# Antibody contacts on a Desulfonatronovibrio cofactor biosynthesis protein

The binder covers a mostly helical surface of the dinitrogenase iron-molybdenum cofactor biosynthesis protein from Desulfonatronovibrio. The patch combines aromatic side chains with glutamates, polar residues and a pair of lysines. The binder is an antibody Fv, made of heavy-chain and light-chain variable domains.

Target sequence: MAPFKNPENIRALVTVHDHNISPRFDHTLEVLIVEKSSDGRIVDRKNLLLSEPSAEEVCNIVQTESVRDVICGGLDEEFYQYLTWKKITVYDNIIGPVDSVLNAWQKNRLKQDKIFR

Starting design: VH: EVQLQESGPSLVKPSQTLSLTCSVTGDLRGVYVRSWIRKFPGNKLEYMGYIFFPRITNYHPSLKSRISITRDTSKNQHYLQLSSVTTEDTATYYCANGDFTYWGEGTLVTVSA VL: DIVLTQSPATLSVTPGDSVSLSCRASQSIGGVLHWYQQKSHESPRLLIKYASKLVSGIPSRFSGSGSGTDFTLSINSVETEDFGMYFCQQDSSKFSTFGGGTKLEIK

Predicted starting complex, target first:
């Protein structure tokens, strides 16, 4: 009897500015929460708007949305250490269009410090 | 090298608020998260909660209605307030960093009439 | 909450003996289990991270093993300085929890 595997969906938070990754984590006014299945298909996505830039609020959203992966631009060391202490995988210093970045993330080919066109 | 030191009263009456201070000195790069832990008589340890700069807090659910952890970065201190204490809150209280590599010396707080 | 059950509650040994301390989790925690030593009138000291990673400065007679729900701390050839309390801690869930401890005592 073949073993059953329950796919475990993975959620990512993406910092967004004008369809690109936001240049600074702490200057972010929009985040995109995406959920992918174990085979990499996007099964849900939602945008959340912040009333003011707040790295602290983005970190709170990471927790309330059960995010595993954070995809962002520049990120101060204290927030990097906090997120990694919470067992979050952090892809920081990402530059480029959200759609290109998400495509790499879906294929498990995203790495930090990557520039997309 | 990081050093943590608890301070505050050693005796508190039931129904009052227990207030403790943790003073942190040394290389602060590894101590962005500030925690409180307590050890009851009988050697049971309980993680009470943490604060991450400046307003991200997380509290043990059993304490959530009574606990407040705050911080003063200019003094390199963080604080514990536990309201409505009972004799069951008698414990040695420790402050620590987030991954518990650095601990304070601990301070015994007795809750007694 | 994840409950950690340590056994035995007390372990009496002679210096030079080798011992094993058990920690069992109420559900799988993968390998996210840490071990601490606490001597009388001292603060806890971290010995082992992630079930088996010996912390720098801890003697090599200490070792850890296990994954999932069953974990063991081993001390090869106990020394007089090793007597005290030993606690396990899981850091897999949202709220970290500690075991009830094992007292390692002489005799």
């Amino acid at each position: 009897m073949a073993p059953f595997k329950n796919p475990e969906n993975i959620r990512a938070l993406v910092t967004v500015h004008d369809h690109n990754i936001s240049p600074r984590f702490d200057h972010t006014l929009e985040v995109l929460i995406v959920e992918k299945s174990s085979d990499g298909r996007i099964v849900d996505r939602k945008n959340l708007l912040l009333s003011e830039p707040s790295a602290e609020e983005v970190c709170n959203i990471v927790q309330t949305e059960s995010v595993r992966d954070v995809i962002c631009g520049g990120l101060d060391e204290e927030f990097y250490q906090y997120l990694t202490w919470k067992k979050i995988t952090v892809y920081d210093n990402i530059i480029g269009p959200v759609d290109s970045v998400l495509n790499a993330w879906q294929k498990n080919r995203l790495k930090q410090d990557k520039i997309f066109r | 090298e990081v050093q943590l030191q608890e301070s505050g009263p050693s005796l508190v009456k039931p129904s009052q608020t227990l207030s403790l201070t943790c003073s942190v000195t040394g290389d602060l790069r590894g101590v962005y998260v500030r925690s409180w832990i307590r050890k009851f008589p009988g050697n049971k340890l309980e993680y009470m909660g943490y604060i991450f700069f400046p307003r991200i807090t997380n509290y043990h659910p059993s304490l959530k209605s009574r606990i407040s952890i705050t911080r003063d970065t200019s003094k390199n201190q963080h604080y514990l307030q536990l309201s409505s204490v009972t004799t069951e809150d008698t414990a040695t209280y420790y402050c620590a960093n987030g991954d518990f590599t650095y601990w304070g010396e601990g301070t015994l707080v007795t809750v007694s009439a | 909450d994840i409950v950690l059950t340590q056994s035995p509650a007390t372990l009496s040994v002679t210096p030079g003996d080798s011992v094993s301390l058990s920690c069992r989790a109420s559900q799988s925690i993968g390998g996210v289990l840490h071990w601490y030593q606490q001597k009388s009138h001292e603060s806890p000291r971290l010995l082992i991270k992630y079930a088996s990673k010996l912390v720098s400065g801890i003697p090599s007679r200490f070792s850890g093993s296990g994954s999932g729900t069953d974990f063991t701390l081993s001390i090869n050839s106990v020394e007089t300085e090793d007597f005290g309390m030993y606690f396990c801690q899981q850091d897999s869930s949202k709220f970290s929890t500690f075991g009830g401890g094992t007292k390692l005592e002489i005799k």

All structures and effects described here are computed predictions for the binding interface, not measurements. Numbering is sequential along each chain and follows no antibody scheme. Binder residues are labelled heavy-chain or light-chain, and unlabelled residues belong to the target.

At the start, heavy-chain Tyr32, Val33, Tyr50 and Phe52 lie across the stretch from Glu78 to Trp85, and the backbone of heavy-chain Gly98 hydrogen-bonds to Trp85. Salt bridges join heavy-chain Arg55 to Glu56 and light-chain Asp91 to Lys87. Each round mutates the running best and is compared with it.

## The aromatic patch and its charged edges

Round 1 combines heavy-chain V33E, Y50V and F53I with light-chain D91E. In this variant, the binder's predicted hold on the target is much weaker. No reliable complex emerges, so only the old contacts offer clues. Heavy-chain Val33 and Tyr50 both rest on Trp85, and the tyrosine also packs against and hydrogen-bonds to Tyr82. Adding a charge here while removing a ring is plausibly costly, though the four mutations cannot be separated.

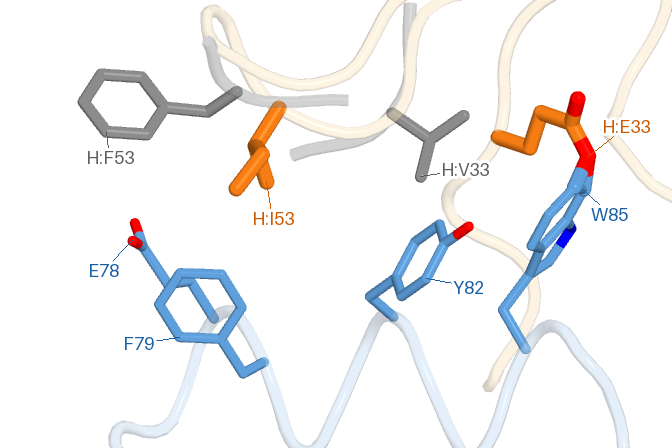
Heavy-chain F53I and V33E near Glu78, Phe79, Tyr82 and Trp85, with old side chains in gray, new ones in orange and target residues in blue. Throughout, dashed lines are the polar contacts of just the one model drawn; the discussion ignores those that don't recur across predictions.

Round 2 makes light-chain V32D, and the predicted verdict is stabilizing for binding. The valine only grazes Lys87, whereas the aspartate packs against it and forms a salt bridge. Turning a marginal contact into a direct one with complementary charge likely explains the gain. This variant becomes the running best.

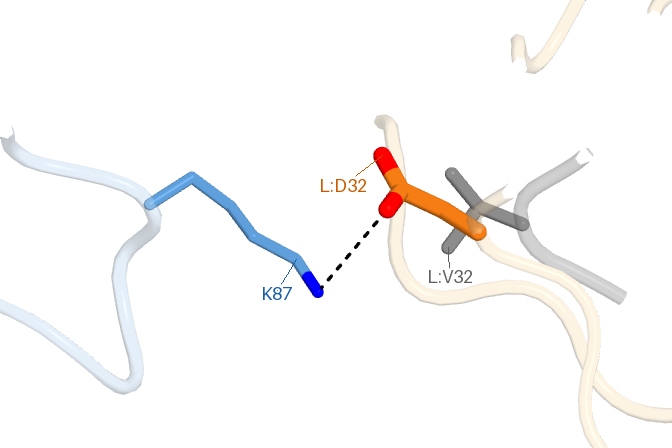
Light-chain V32D beside Lys87.

Round 3 makes heavy-chain R55L, and this form is predicted to grip the target about as tightly. The arginine's salt bridge to Glu56 and hydrogen bond to Ser54 disappear, while the leucine still packs on Glu56 and bonds to it through the backbone. The positive charge appears dispensable, but the mutation is not carried forward.

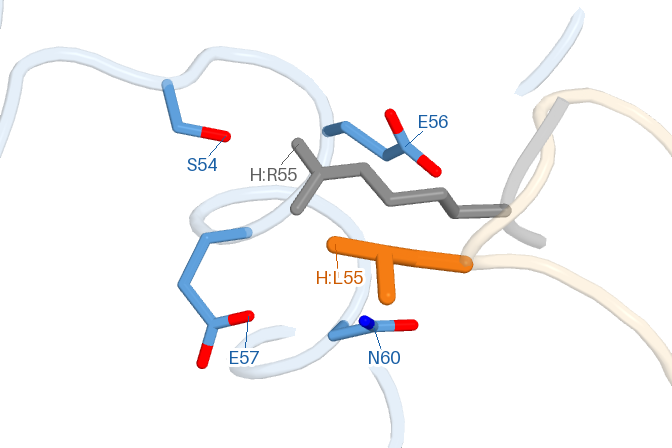
Heavy-chain R55L among Ser54, Glu56, Glu57 and Asn60.

## Heavy-chain CDR-H1 and CDR-H2

Round 4 makes heavy-chain F52Y, which probably impairs binding severely. The phenylalanine nestles against Glu78, Phe79 and Tyr82, and the tyrosine variant has no dependable placement on the target. The added hydroxyl may be hard to fit among these neighbours without displacing the ring. The phenylalanine stays.

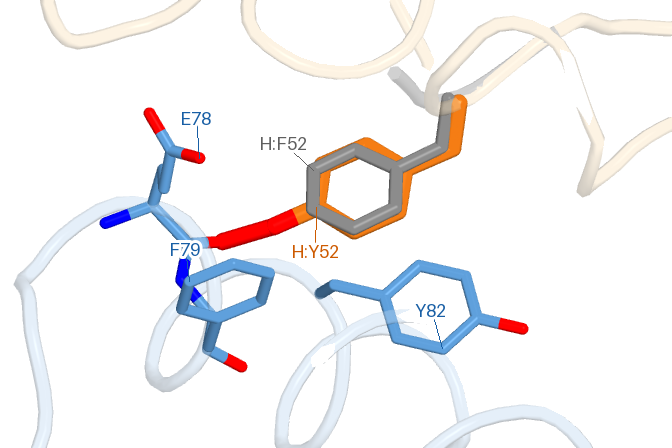
Heavy-chain F52Y against Glu78, Phe79 and Tyr82.

Round 5 pairs heavy-chain Y32L with F53Y. With both in place, the binder is predicted to fall far below the running best. Beforehand, heavy-chain Tyr32 lies against Glu77, Glu78 and Gln81, and heavy-chain Phe53 against Glu56 and Phe79. The variant's position is too uncertain to show new contacts, and this round alone cannot say which mutation is responsible.

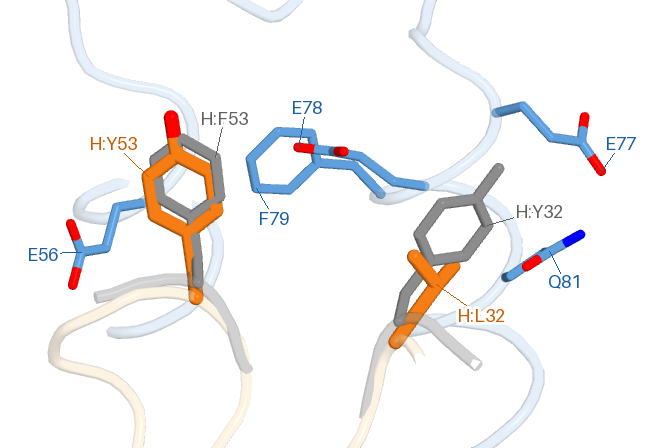
Heavy-chain F53Y and Y32L with Glu56, Glu77, Glu78, Phe79 and Gln81.

Round 6 pairs heavy-chain Y50N with F52T, and the modelled hold on the target is far weaker. The two original rings together cover Glu78, Phe79, Tyr82 and Trp85. Small polar side chains offer much less surface to that largely aromatic patch, which may be why no credible complex forms.

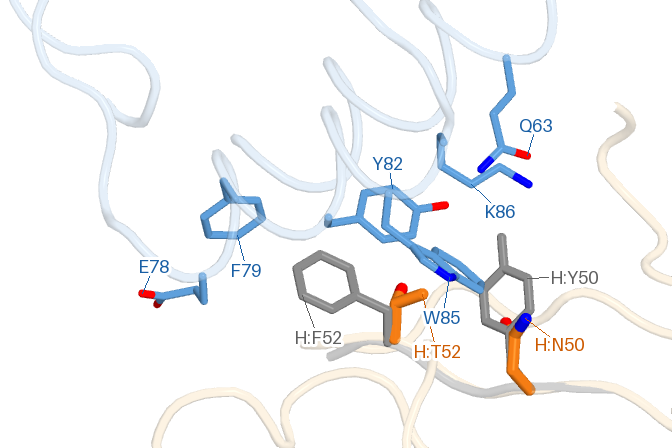
Heavy-chain F52T and Y50N, laid onto the earlier design's pose, near Glu78, Phe79, Tyr82 and Trp85.

Round 7 makes heavy-chain Y32L alone, and it is predicted to be strongly destabilizing for binding. Again there is no trustworthy complex, so this mutation would be enough to account for round 5. The tyrosine's neighbours, Glu77, Glu78 and Gln81, are all polar, and a purely hydrocarbon side chain may suit them poorly.

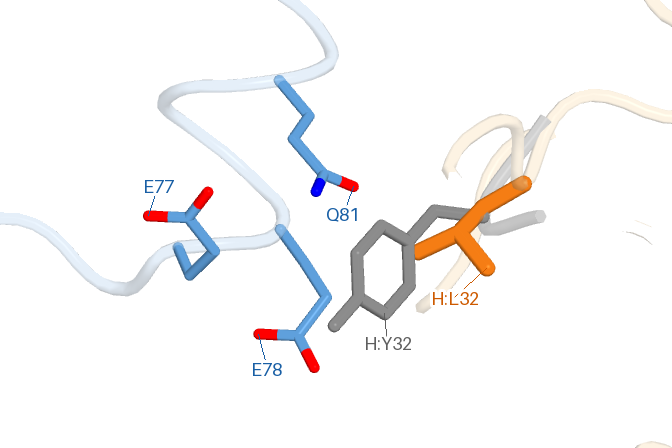
Heavy-chain Y32L beside Glu77, Glu78 and Gln81.

Round 8 pairs heavy-chain F53T with R55G, and this form is predicted to grip the target far more tightly. The threonine gives up the phenylalanine's contact with Phe79 but adds a hydrogen bond to Glu56 while still packing on it. The glycine replaces the arginine's side-chain contacts with a backbone hydrogen bond to Glu56, and heavy-chain Ile56 now reaches Cys59.

Smaller residues may let the loop settle against the helix. Round 3 suggests that losing the arginine is not enough by itself, but neither of these mutations is isolated. Both enter the running best.

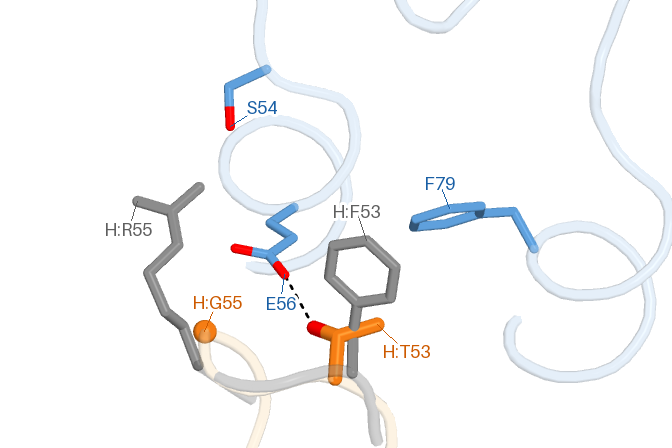
Heavy-chain F53T and R55G with Ser54, Glu56 and Phe79.

Round 9 combines heavy-chain F52S, T53P and I56V with light-chain D91E, a set that probably impairs binding greatly. The serine retains only Tyr82, the proline takes up packing on Glu78, Phe79 and Tyr82 instead of bonding to Glu56, and the valine no longer reaches Tyr82. The longer light-chain Glu91 loses the salt bridge to Lys87.

Hydrogen bonds from heavy-chain Tyr50 to Tyr82, Gly55 to Glu56 and Gly98 to Trp85 also vanish. New contacts, from heavy-chain Tyr50 to Lys86 and heavy-chain Pro54 to Ala55 and Cys59, apparently do not compensate. The set is dropped.

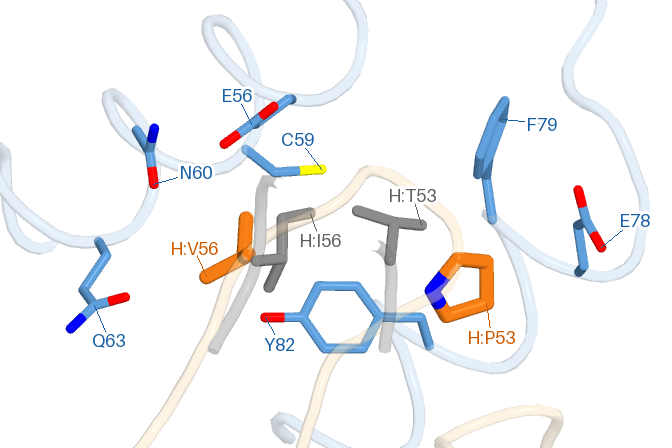
Heavy-chain I56V and T53P near Glu56, Cys59, Glu78, Phe79 and Tyr82.

## Around Trp85 and Glu78

Round 10 makes heavy-chain G98W. With it in place, the binder is predicted to underperform the running best by a wide margin. The tryptophan packs on Trp85, but the glycine's backbone hydrogen bond to that residue is lost. A bulky side chain probably prevents the close approach this bond needs.

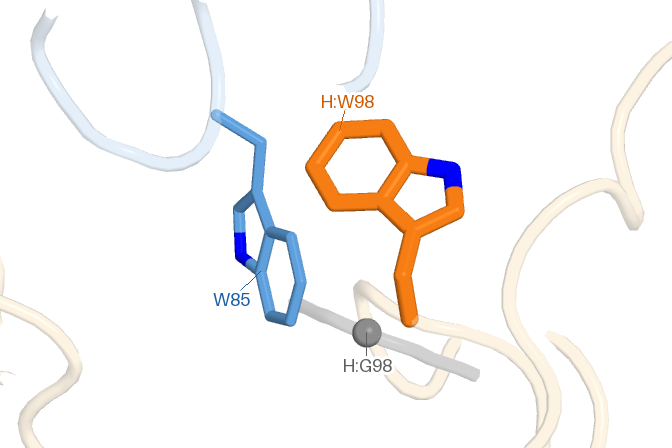
Heavy-chain G98W next to Trp85.

Round 11 makes light-chain S96Y, and the computed hold on the target is essentially unchanged. The serine has no consistent target contact, while the tyrosine packs on Trp85 and light-chain Asp91 gains a backbone hydrogen bond to Lys87. The contacts do not explain why these additions bring no benefit. The running best keeps its serine.

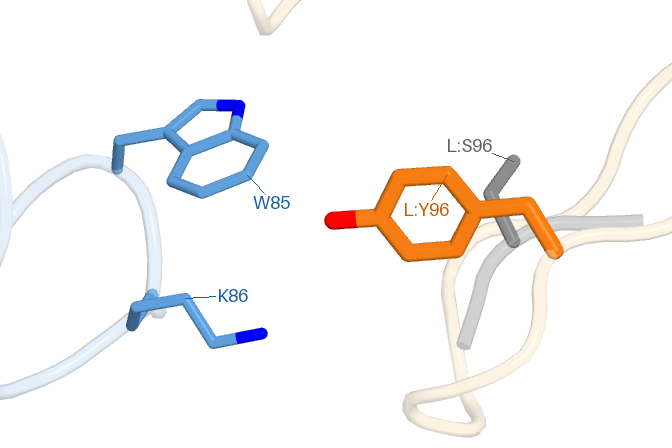
Light-chain S96Y beside Trp85 and Lys86.

Round 12 combines heavy-chain Y32N with light-chain G31T, K94F and S96Y, and the predicted verdict is stabilizing for binding. The asparagine leaves Gln81 but hydrogen-bonds to Glu78 as well as packing on it. Its neighbour, heavy-chain Val31, now lies against Gln81, Tyr82 and Trp85. Light-chain Tyr96 again meets Trp85, while light-chain position 31 stays clear of the target and position 94 still only brushes Lys86.

Set beside round 7, this suggests that heavy-chain position 32 needs polar character more than a ring. The gain cannot be assigned to one mutation, and all four enter the running best.

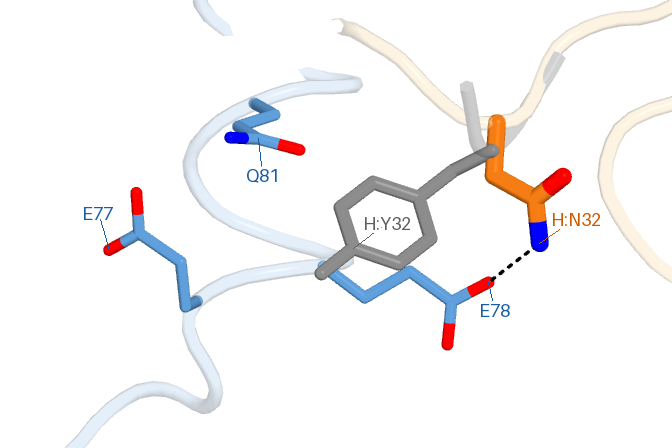
Heavy-chain Y32N beside Glu77, Glu78 and Gln81.

## Across the heavy-chain and light-chain loops

Round 13 combines heavy-chain G30S, P54T and D99N with light-chain D32S, and this form is predicted to grip the target far less tightly. The three original heavy-chain residues only skim Gln81, Glu56 and Trp85, respectively, while light-chain Asp32 forms a salt bridge with Lys87. Losing that contact could matter, as could replacing a glycine and a proline that may shape their loops. With no reliable complex to inspect, the cause remains open.

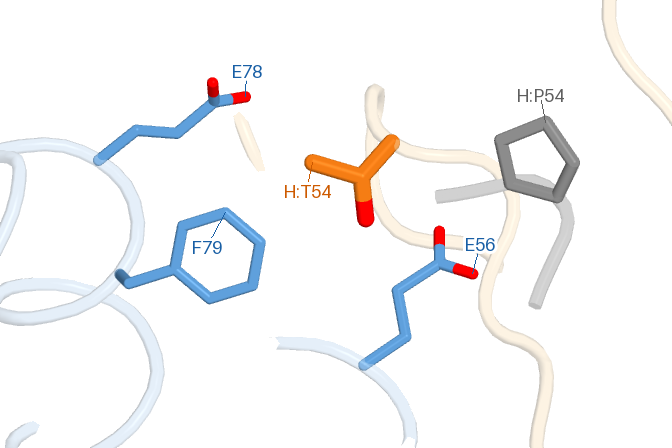
Heavy-chain P54T, laid onto the earlier design's pose, near Glu56, Glu78 and Phe79.

Round 14 combines heavy-chain V31S, Y50F, F52Y and G55E, which together probably impair binding severely. No convincing placement is found. The set shrinks the valine that meets Gln81, Tyr82 and Trp85, and removes the hydroxyl from a tyrosine that hydrogen-bonds to Tyr82 and Lys86. It also puts a negative charge where the glycine's backbone bonds to Glu56 and Asn60. Any of these could contribute, as could heavy-chain F52Y, already costly alone in round 4.

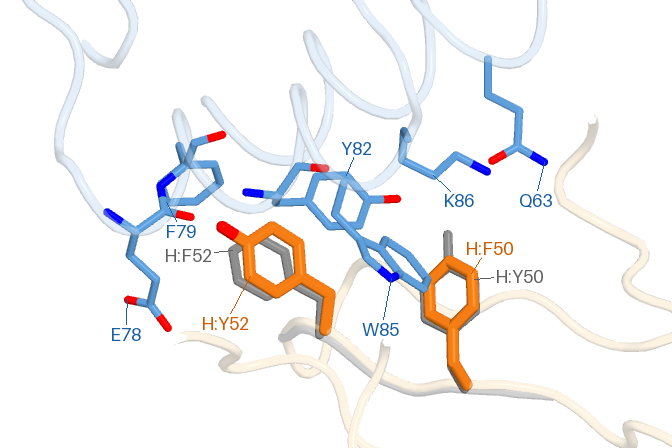
Heavy-chain F52Y and Y50F, laid onto the earlier design's pose, near Phe79, Tyr82, Trp85 and Lys86.

Round 15 makes light-chain F94L. With it in place, the binder is predicted to roughly match the running best. The phenylalanine makes only glancing contact with Lys86, and the leucine packs on Gln63 instead. This position seems peripheral enough to accept either, and the phenylalanine is retained.

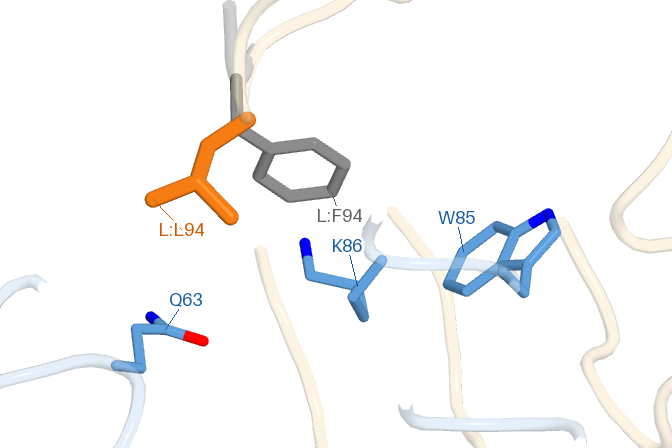
Light-chain F94L with Gln63, Trp85 and Lys86.

Round 16 makes light-chain D32Y, and the modelled hold on the target is about the same. The salt bridge to Lys87 gives way to packing against that lysine, whose long side chain can lie along a ring. Together with round 2, this suggests that solid contact with Lys87 matters more than charge itself. The aspartate stays.

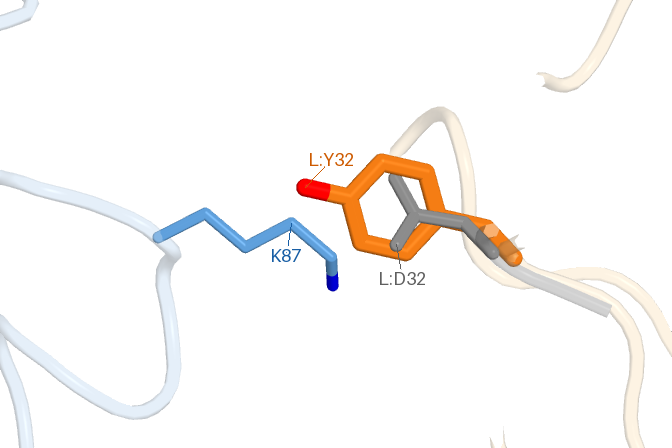
Light-chain D32Y beside Lys87.

Round 17 pairs heavy-chain F52Y with light-chain Y50R, and the predicted verdict is destabilizing for binding. The new tyrosine hydrogen-bonds to the Glu78 backbone and still packs on Glu78 and Tyr82, but loses Phe79. The arginine replaces a faint contact with Lys87 by a nearby positive charge, which is likely repulsive.

Heavy-chain Val31 and Val33 both leave Tyr82, and heavy-chain Asn32 loses its bond to Glu78. Heavy-chain Ile56 does gain Phe79, and light-chain Tyr96 bonds to Lys86. The rearrangement is consistent with a hydroxyl that disturbs the local fit, although either mutation may contribute. Neither is kept.

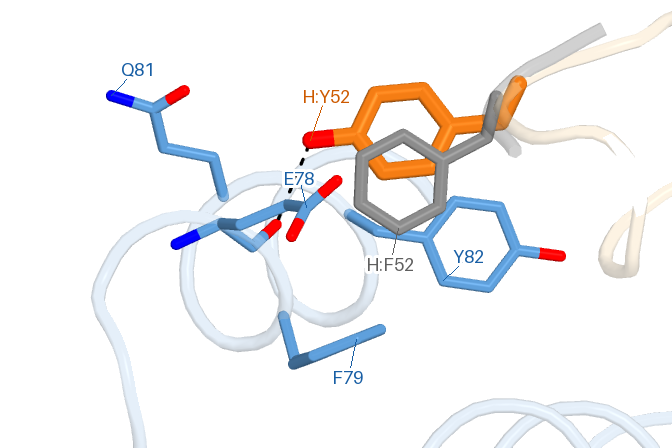
Heavy-chain F52Y among Glu78, Phe79, Gln81 and Tyr82.

Round 18 pairs heavy-chain Y50S with T53S, and this form is predicted to grip the target much less tightly. Heavy-chain Ser50 makes no lasting contact, forfeiting the tyrosine's packing on Tyr82 and Trp85 and its hydrogen bonds to Tyr82 and Lys86. Heavy-chain Ser53 keeps the bond to Glu56 but not the packing. Contacts from heavy-chain Asn32 to Glu78, Val33 to Tyr82 and Asn58 to Gln63 also weaken or disappear. The missing ring is the likelier cause, though it is not isolated.

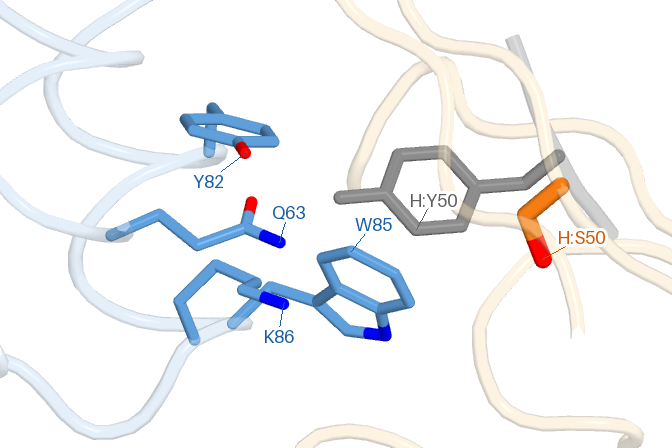
Heavy-chain Y50S with Gln63, Tyr82, Trp85 and Lys86.

## The whole interface

The overall best is the design from round 12, carrying heavy-chain Y32N, F53T and R55G and light-chain G31T, V32D, K94F and S96Y. It is predicted to bind far better than the starting design, with a confidently modelled interface.

Final design: VH: EVQLQESGPSLVKPSQTLSLTCSVTGDLRGVNVRSWIRKFPGNKLEYMGYIFTPGITNYHPSLKSRISITRDTSKNQHYLQLSSVTTEDTATYYCANGDFTYWGEGTLVTVSA VL: DIVLTQSPATLSVTPGDSVSLSCRASQSIGTDLHWYQQKSHESPRLLIKYASKLVSGIPSRFSGSGSGTDFTLSINSVETEDFGMYFCQQDSSFFYTFGGGTKLEIK

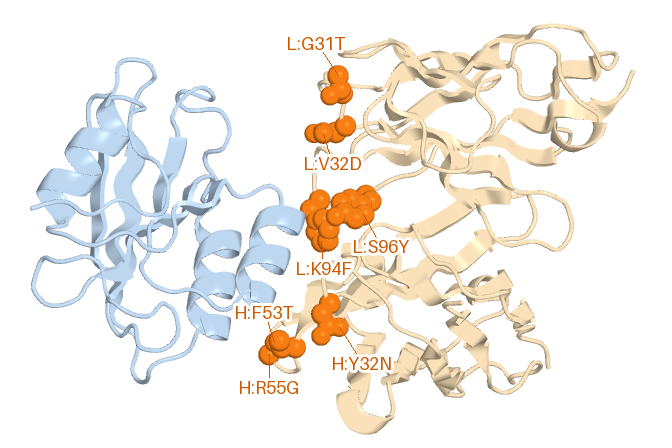
The whole final complex, with the target in pale blue, the binder in pale orange and side chains that differ from the start as orange spheres.

The predictions favor a hydrophobic core over Phe79, Tyr82 and Trp85. Heavy-chain Phe52 and Tyr50 supply the rings, with the tyrosine also bonding to Tyr82 and Lys86, and heavy-chain Val31, Val33 and Ile56 fill in around them. Heavy-chain position 98 does better as glycine, whose backbone reaches Trp85.

At the edges, the predictions favor compact hydrogen-bonding residues: heavy-chain Thr53 and Gly55 at Glu56, and heavy-chain Asn32 at Glu78, all of which arrive in combination with other mutations. Lys87 is well served by light-chain Asp91 together with aspartate or tyrosine at light-chain position 32. Light-chain positions 94 and 96 appear more tolerant.

The clearest things to avoid are leucine at heavy-chain position 32, tyrosine at heavy-chain position 52 and tryptophan at heavy-chain position 98. On evidence from combined mutations only, the predictions also disfavor shrinking either core ring or placing a positive charge beside Lys87.